# Replacements in a nanobody against a YCII-related domain-containing protein

One glutamate stood out on the helical face of the target, a YCII-related domain-containing protein: the starting nanobody surrounded it with tyrosine, leucine and arginine side chains. All structures and binding outcomes here were computed, and none was checked by experiment.

Target sequence: MLLLAAKKPFDSIEVGNLKFVICVIDTESGTGNAEEMAAINEFNDELRSKSQLVMAEGIQSPSKSILIDNRAGMGLFQDGPLHQLVEYVSGFWIVEIQSLQEAREIAAQASLACNRRVELRPLF

Starting nanobody: QVQLQESGGGLVQAGGSLRLSCAVSGITVSTASVYWYRQAPGKQRELVAIILKSGSLTYADSAKGRFTISRDNTKNTVYLQMDNLKPEDTAVYYCNARKRINVYWGQGTQVTVSS

The predicted pose of the binder on its target:
Amino acid sequence: MLLLAAKKPFDSIEVGNLKFVICVIDTESGTGNAEEMAAINEFNDELRSKSQLVMAEGIQSPSKSILIDNRAGMGLFQDGPLHQLVEYVSGFWIVEIQSLQEAREIAAQASLACNRRVELRPLF
Amino acid sequence: QVQLQESGGGLVQAGGSLRLSCAVSGITVSTASVYWYRQAPGKQRELVAIILKSGSLTYADSAKGRFTISRDNTKNTVYLQMDNLKPEDTAVYYCNARKRINVYWGQGTQVTVSS
Repeated sequence: MLLLAAKKPFDSIEVGNLKFVICVIDTESGTGNAEEMAAINEFNDELRSKSQLVMAEGIQSPSKSILIDNRAGMGLFQDGPLHQLVEYVSGFWIVEIQSLQEAREIAAQASLACNRRVELRPLF
Repeated sequence: QVQLQESGGGLVQAGGSLRLSCAVSGITVSTASVYWYRQAPGKQRELVAIILKSGSLTYADSAKGRFTISRDNTKNTVYLQMDNLKPEDTAVYYCNARKRINVYWGQGTQVTVSS
């Protein structure tokens, strides 16, 4: 617990080393059309040209997930997601940006490119 | 103030050609990605062609081989050359520019193809 919560001292905060995940919020599958693909490819290329793209991946339907709980050797394997929700994460970007303000702008560009809502979450 | 103005539409006989223009003011066109859409009466708006700011091109299946999108940076204008026009190409044609988080639309130009 404490090792995961360790913080850098205030005077050692690194500039240009903020990481965020941008989660794609979806309610339906199978909507990747040529317009969206072109916009996403351009957005990704722009991130790469600035060394801002750490990774990006699509995530399959929650119906293909497996819930696993092996705390204390319980051995629980259960098909499907933890919760049955209308909205789910269908993909993500991990980006490295110098400020929260810029990250907000980049997330807005991501939302436009993929034509979906996104959730911007800071990483440690 | 960003403005997009389409022109070049009109009435043309089947098999004919038209060149649509999307004149852009308020931004430099080479810094934006420009999309052409069309919407026929009673139909949903559909993509026709894209020119990305990188210069990469994309065409809808209905446009491939007949339509050509291009950009003239000195005139700050994007064109859609439409050849071998068919009655089913009849629609209002719209240009759309995207720069960063901003999306801009023109008002559209009517294209009517008679048999």

That glutamate was target Glu35, met by binder Tyr35 in CDR1, Tyr37 and Leu47 in the framework, and Arg98 in CDR3. Numbering ran sequentially along each chain, without an antibody scheme. Each mutant was built on the template, the best design so far, and the contact partners named below belong to the target.

## Tyr35Ile and Ile101Trp

Binder Tyr35 lay against target Glu35, and Ile101 against Ala108 and Gln109. In silico, the mutant's affinity declined relative to the template. No reliable pose emerged. Tryptophan may have crowded the helix, though losing the tyrosine ring could also have mattered.

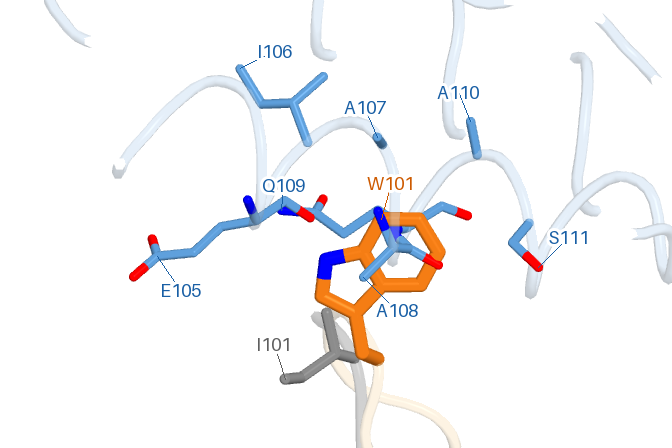
Ile101Trp overlaid on the template's pose near Ala108 and Gln109, with the old side chain gray, the new orange and target residues blue. In every panel, a dashed line is a polar contact in that particular model; a bond that most other predictions lack is treated as absent in the text.

## Lys53Tyr, Ser54Lys and Arg100Leu

In CDR2, Lys53 formed a salt bridge with target Glu46 and hydrogen-bonded through its backbone to Glu42, which Ser54 grazed. Arg100 sat near the like-charged Lys50. These replacements were predicted to leave a poorer binder. Its placement was uncertain, but losing the salt bridge plausibly outweighed any relief from repulsion.

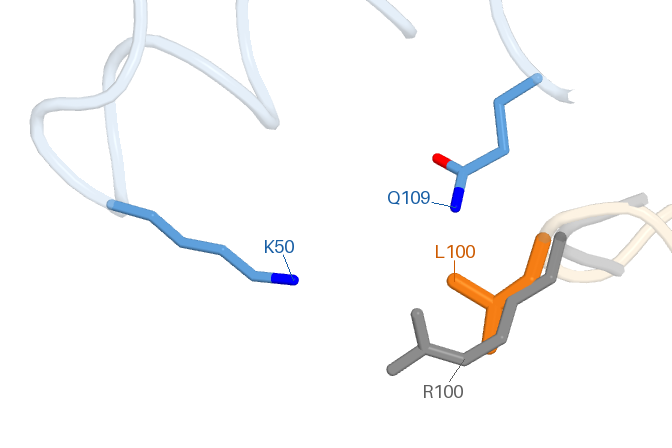
Arg100Leu beside target Lys50 and Gln109.

## Leu52Trp and Arg98Gly

The binder was changed at Leu52, which rested on target Glu42, and Arg98, which paired with Glu35. What followed for modelled binding was impairment. The new contacts were unresolved; glycine may have loosened CDR3 while removing a charge, and tryptophan may have been too bulky.

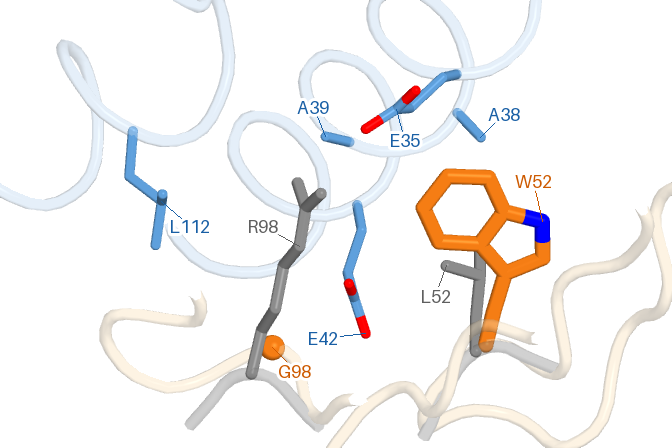
Leu52Trp and Arg98Gly overlaid on the template's pose near target Glu35, Glu42 and Leu112.

## Ile50Val and Arg98Val

Ile50 in CDR2 brushed target Glu35 and Ala38, while Arg98 bridged to Glu35. Taken together, the valines appeared to disfavor computed binding. With no dependable pose, the missing positive charge near Glu35 remained only a possible cause.

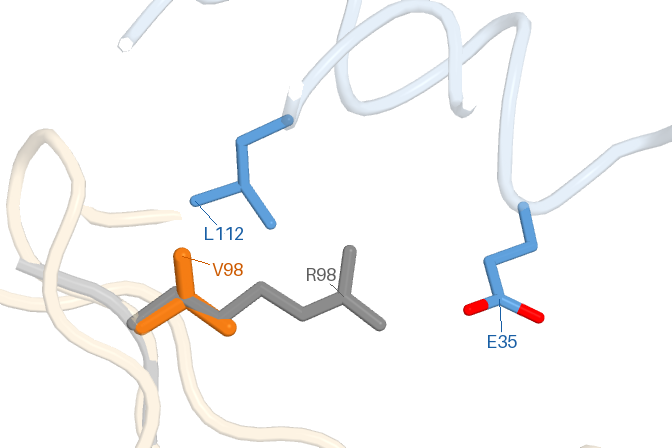
Arg98Val overlaid on the template's pose near target Glu35 and Leu112.

## Ser54Arg, Arg100Lys and Asn102Thr

Ser54 skimmed target Glu42, Arg100 neighbored Lys50, and Asn102 had no steady partner. When the binder took on these replacements, the predicted result was weaker binding. The mutant could not be placed reliably, so contacts did not explain the loss.

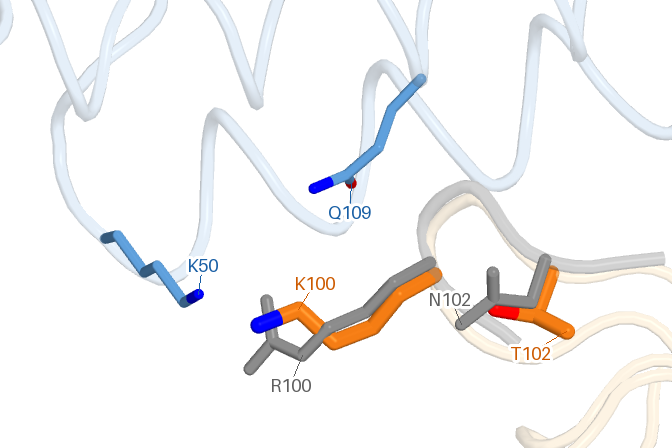
Arg100Lys and Asn102Thr with target Lys50 and Gln109.

## Tyr35Ile and Lys53Arg

Tyr35 covered target Glu35, and Lys53 engaged Glu42 and Glu46. Swapped into the template, the pair impaired predicted binding. The pose was unsettled. Arginine kept the charge, so side-chain shape at either position may have been responsible.

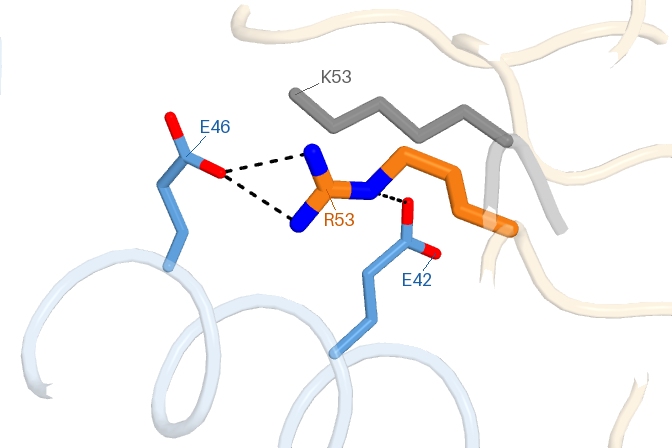
Lys53Arg with target Glu42 and Glu46.

## Ser56Glu and Arg100Leu

Ser56 in CDR2 made no lasting contact, and Arg100 lay near target Lys50. Computed affinity fell below the template's. No clear pose resulted, but both replacements made the binder more negative, which probably suited this glutamate-rich face poorly.

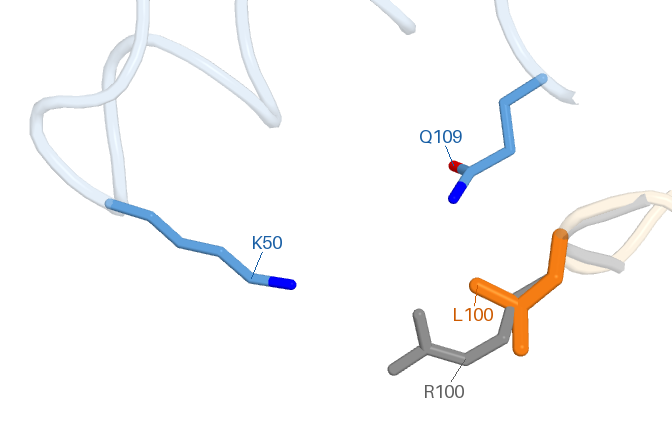
Arg100Leu near target Lys50 and Gln109.

## Ser33Lys, Tyr35Lys and Arg98Ser

Ser33 in CDR1 hydrogen-bonded to target Glu42, while Tyr35 and Arg98 held Glu35. Against the template, this mutant was predicted to be a poorer binder. Its geometry was undefined; added lysines perhaps could not substitute for a short hydrogen bond, ring packing and an established salt bridge.

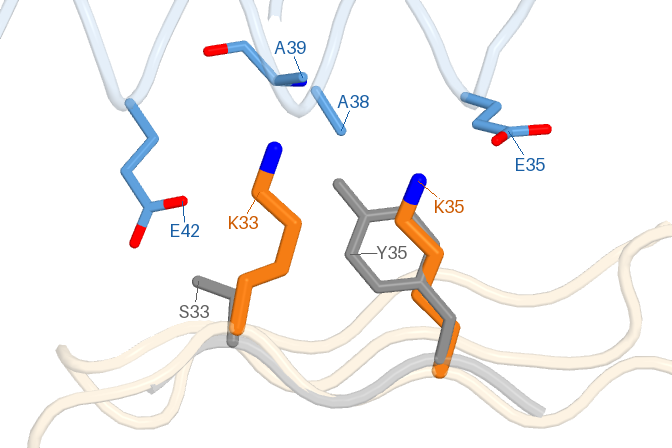
Ser33Lys and Tyr35Lys overlaid on the template's pose near target Glu35 and Glu42.

## Tyr35Leu and Arg98Pro

Both replacements changed residues that touched target Glu35. The expected consequence was impaired binding. No trustworthy pose was found. Proline may have distorted CDR3, and leucine lacked tyrosine's flat packing surface. The starting design remained the template.

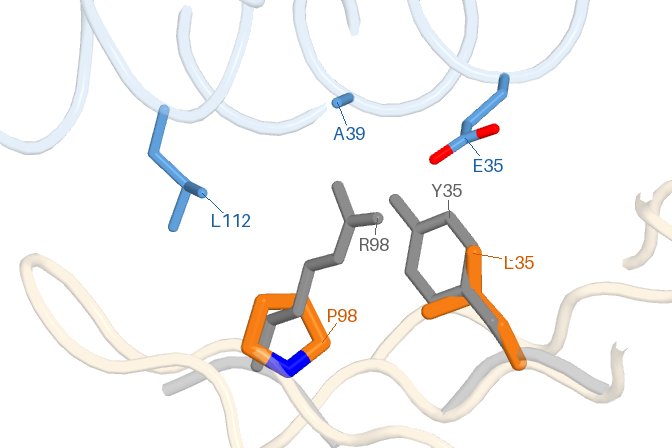
Arg98Pro and Tyr35Leu overlaid on the template's pose near target Glu35, Ala39 and Leu112.

## Leu52Gln, Thr58Val and Arg98Lys

Leu52 rested on target Glu42, Thr58 in CDR2 grazed Ala34 and Ala38, and Arg98 paired with Glu35. Taken together, the replacements appeared to favor predicted binding strongly, and this mutant became the template.

Gln52 kept the packing against Glu42 and added a hydrogen bond to the Ala38 backbone, which leucine's side chain could not make. Lys98 retained the salt bridge and also lay against Leu112, while Val58 only brushed Ala38. Elsewhere, binder Ile101 lost its packing with Gln109, and Arg100 now bridged to Glu105. The added polar contacts plausibly helped, but no replacement could be credited alone.

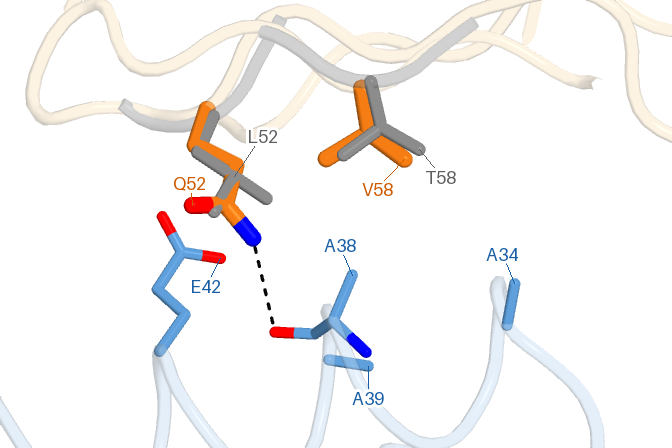
Leu52Gln and Thr58Val with target Ala34, Ala38 and Glu42.

## Gln52Asn and Ser54His

Gln52 bonded to the backbone of target Ala38 and leaned on Glu42, which Ser54 scarcely reached. With these replacements, the modelled result was a large loss of binding. The pose was unreliable. Asparagine may have been too short to reach Ala38, though histidine could also have interfered.

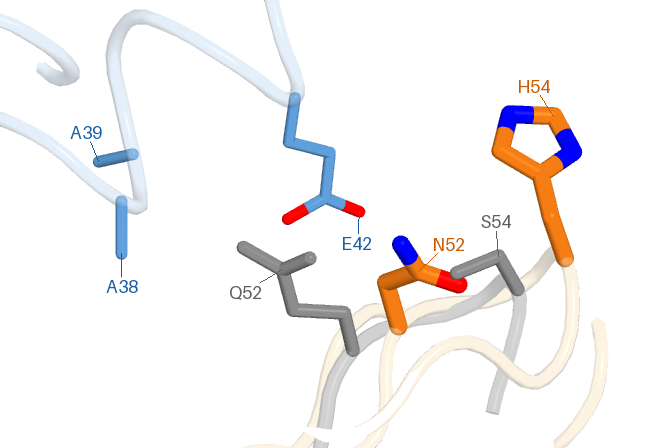
Gln52Asn and Ser54His with target Ala38, Ala39 and Glu42.

## Tyr35Arg, Lys53Arg and Val103Ile

Tyr35 contacted target Glu35, Lys53 held Glu42 and Glu46, and Val103 in CDR3 sat against Leu112. Swapped into the template, the replacements sharply impaired predicted binding. No contacts could be assigned, but the result suggested that extra positive charge did not compensate for altered fit.

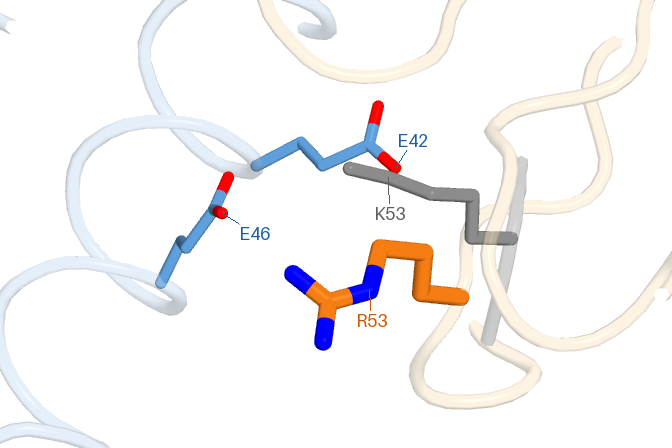
Lys53Arg beside target Glu42 and Glu46.

## Gln52Leu, Lys98Arg and Arg100Gly

Gln52 touched target Ala38 and Glu42, Lys98 met Glu35 and Leu112, and Arg100 paired with Glu105. In silico, affinity declined steeply. The mutant had no settled pose. It restored two starting residues and removed the Arg100 side chain, so lost bonds to Ala38 and Glu105 were both plausible causes.

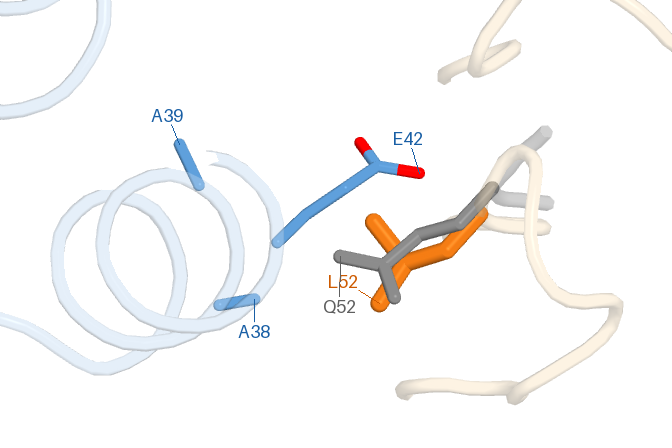
Gln52Leu with target Ala38, Ala39 and Glu42.

## Tyr35Phe, Lys53Asn and Arg100Tyr

Tyr35 lay on target Glu35, while Lys53 and Arg100 formed salt bridges with Glu46 and Glu105, respectively. The replacements were predicted to leave a far poorer binder. Its placement was doubtful. Removing positive partners for these glutamates was a likely cause, although the tyrosine hydroxyl at position 35 went too.

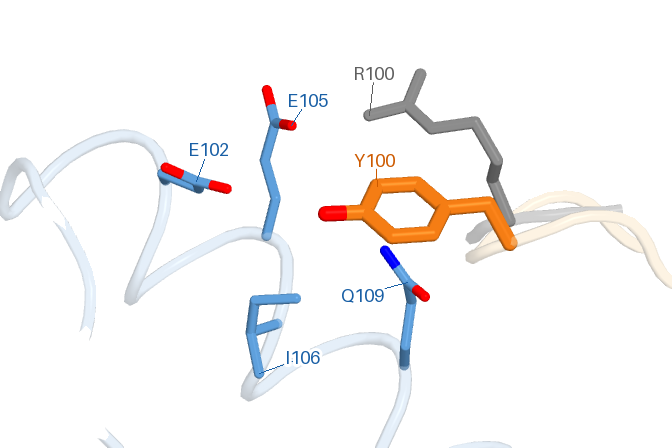
Arg100Tyr overlaid on the template's pose near target Glu102, Glu105 and Gln109.

## Ser56Asn and Ile101Met

The binder was changed at Ser56, which had no steady partner, and Ile101, which rested on target Ala108. What followed was enhanced predicted binding, and both replacements were carried forward.

Met101 lay across Glu105 as well as Ala108, while Asn56 still made no lasting contact. The flexible, unbranched methionine may have followed the helix surface better, though its effect was not isolated.

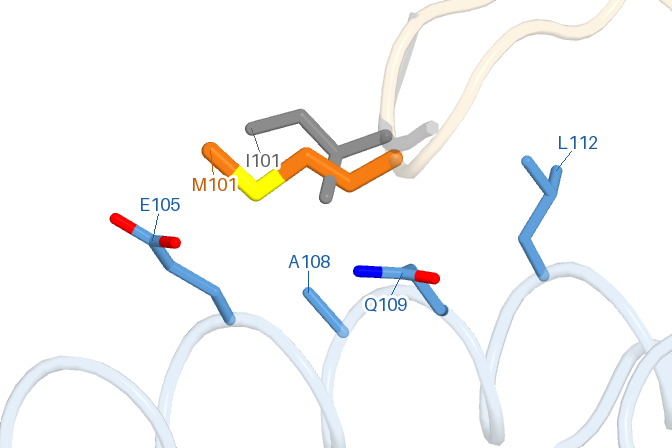
Ile101Met with target Glu105, Ala108, Gln109 and Leu112.

## Ser54Lys and Met101Ser

Ser54 grazed target Glu42, and Met101 covered Glu105 and Ala108. Taken together, the replacements appeared to favor computed binding, and the mutant became the template.

Ser101 hydrogen-bonded to Glu105 through both backbone and side chain, and nestled against Ala108 and Gln109. Lys54 only skimmed Glu42. Binder Lys53 gained packing against Glu42 and Arg100 against Glu105, whereas Lys98 lost its salt bridge to Glu35. A small polar residue perhaps let CDR3 settle closer, and Lys54 may have added general attraction to the acidic surface, although it had also appeared in an earlier mutant predicted to bind less well.

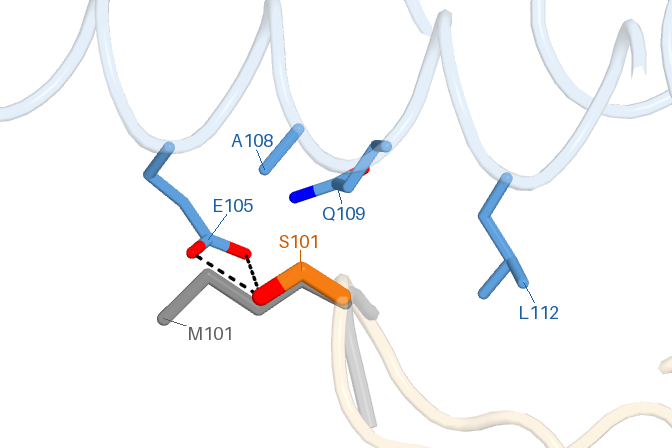
Met101Ser with target Glu105, Ala108, Gln109 and Leu112.

## The final design

This last template was the best overall and was predicted to bind far better than the start. It carried Leu52Gln, Ser54Lys, Ser56Asn, Thr58Val, Arg98Lys and Ile101Ser.

Final sequence: QVQLQESGGGLVQAGGSLRLSCAVSGITVSTASVYWYRQAPGKQRELVAIIQKKGNLVYADSAKGRFTISRDNTKNTVYLQMDNLKPEDTAVYYCNAKKRSNVYWGQGTQVTVSS

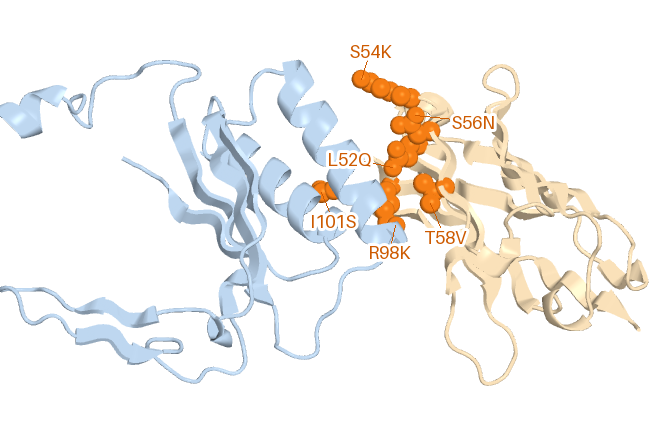
The whole final complex, with the target pale blue, the binder pale orange and side chains that differ from the start as orange spheres.

## What the target wanted

The predictions favored well-placed hydrogen-bond donors and positive charges against acidic helices. Binder Tyr35, Tyr37, Leu47 and Ile50 enclosed target Glu35, with Tyr37 supplying a hydrogen bond. Binder Ser33, Gln52 and Lys53 gathered around target Glu42, the glutamine reaching the Ala38 backbone and the lysine pairing with Glu46.

In CDR3, the favored combination was Arg100 bridging to target Glu102 and Glu105 despite nearby Lys50, a small polar Ser101 bonding to Glu105, and Lys98 and Val103 lying against Leu112. The salt bridge from position 98 was dispensable in that setting.

The predictions disfavored mutants that replaced binder Tyr35 or Lys53, removed the positive charge at 98 or 100, or put tryptophan at 52 or 101. Those replacements always came with others, so each warning remained tentative. Added positive charge did not by itself ensure better predicted binding; reach and fit seemed to matter as well.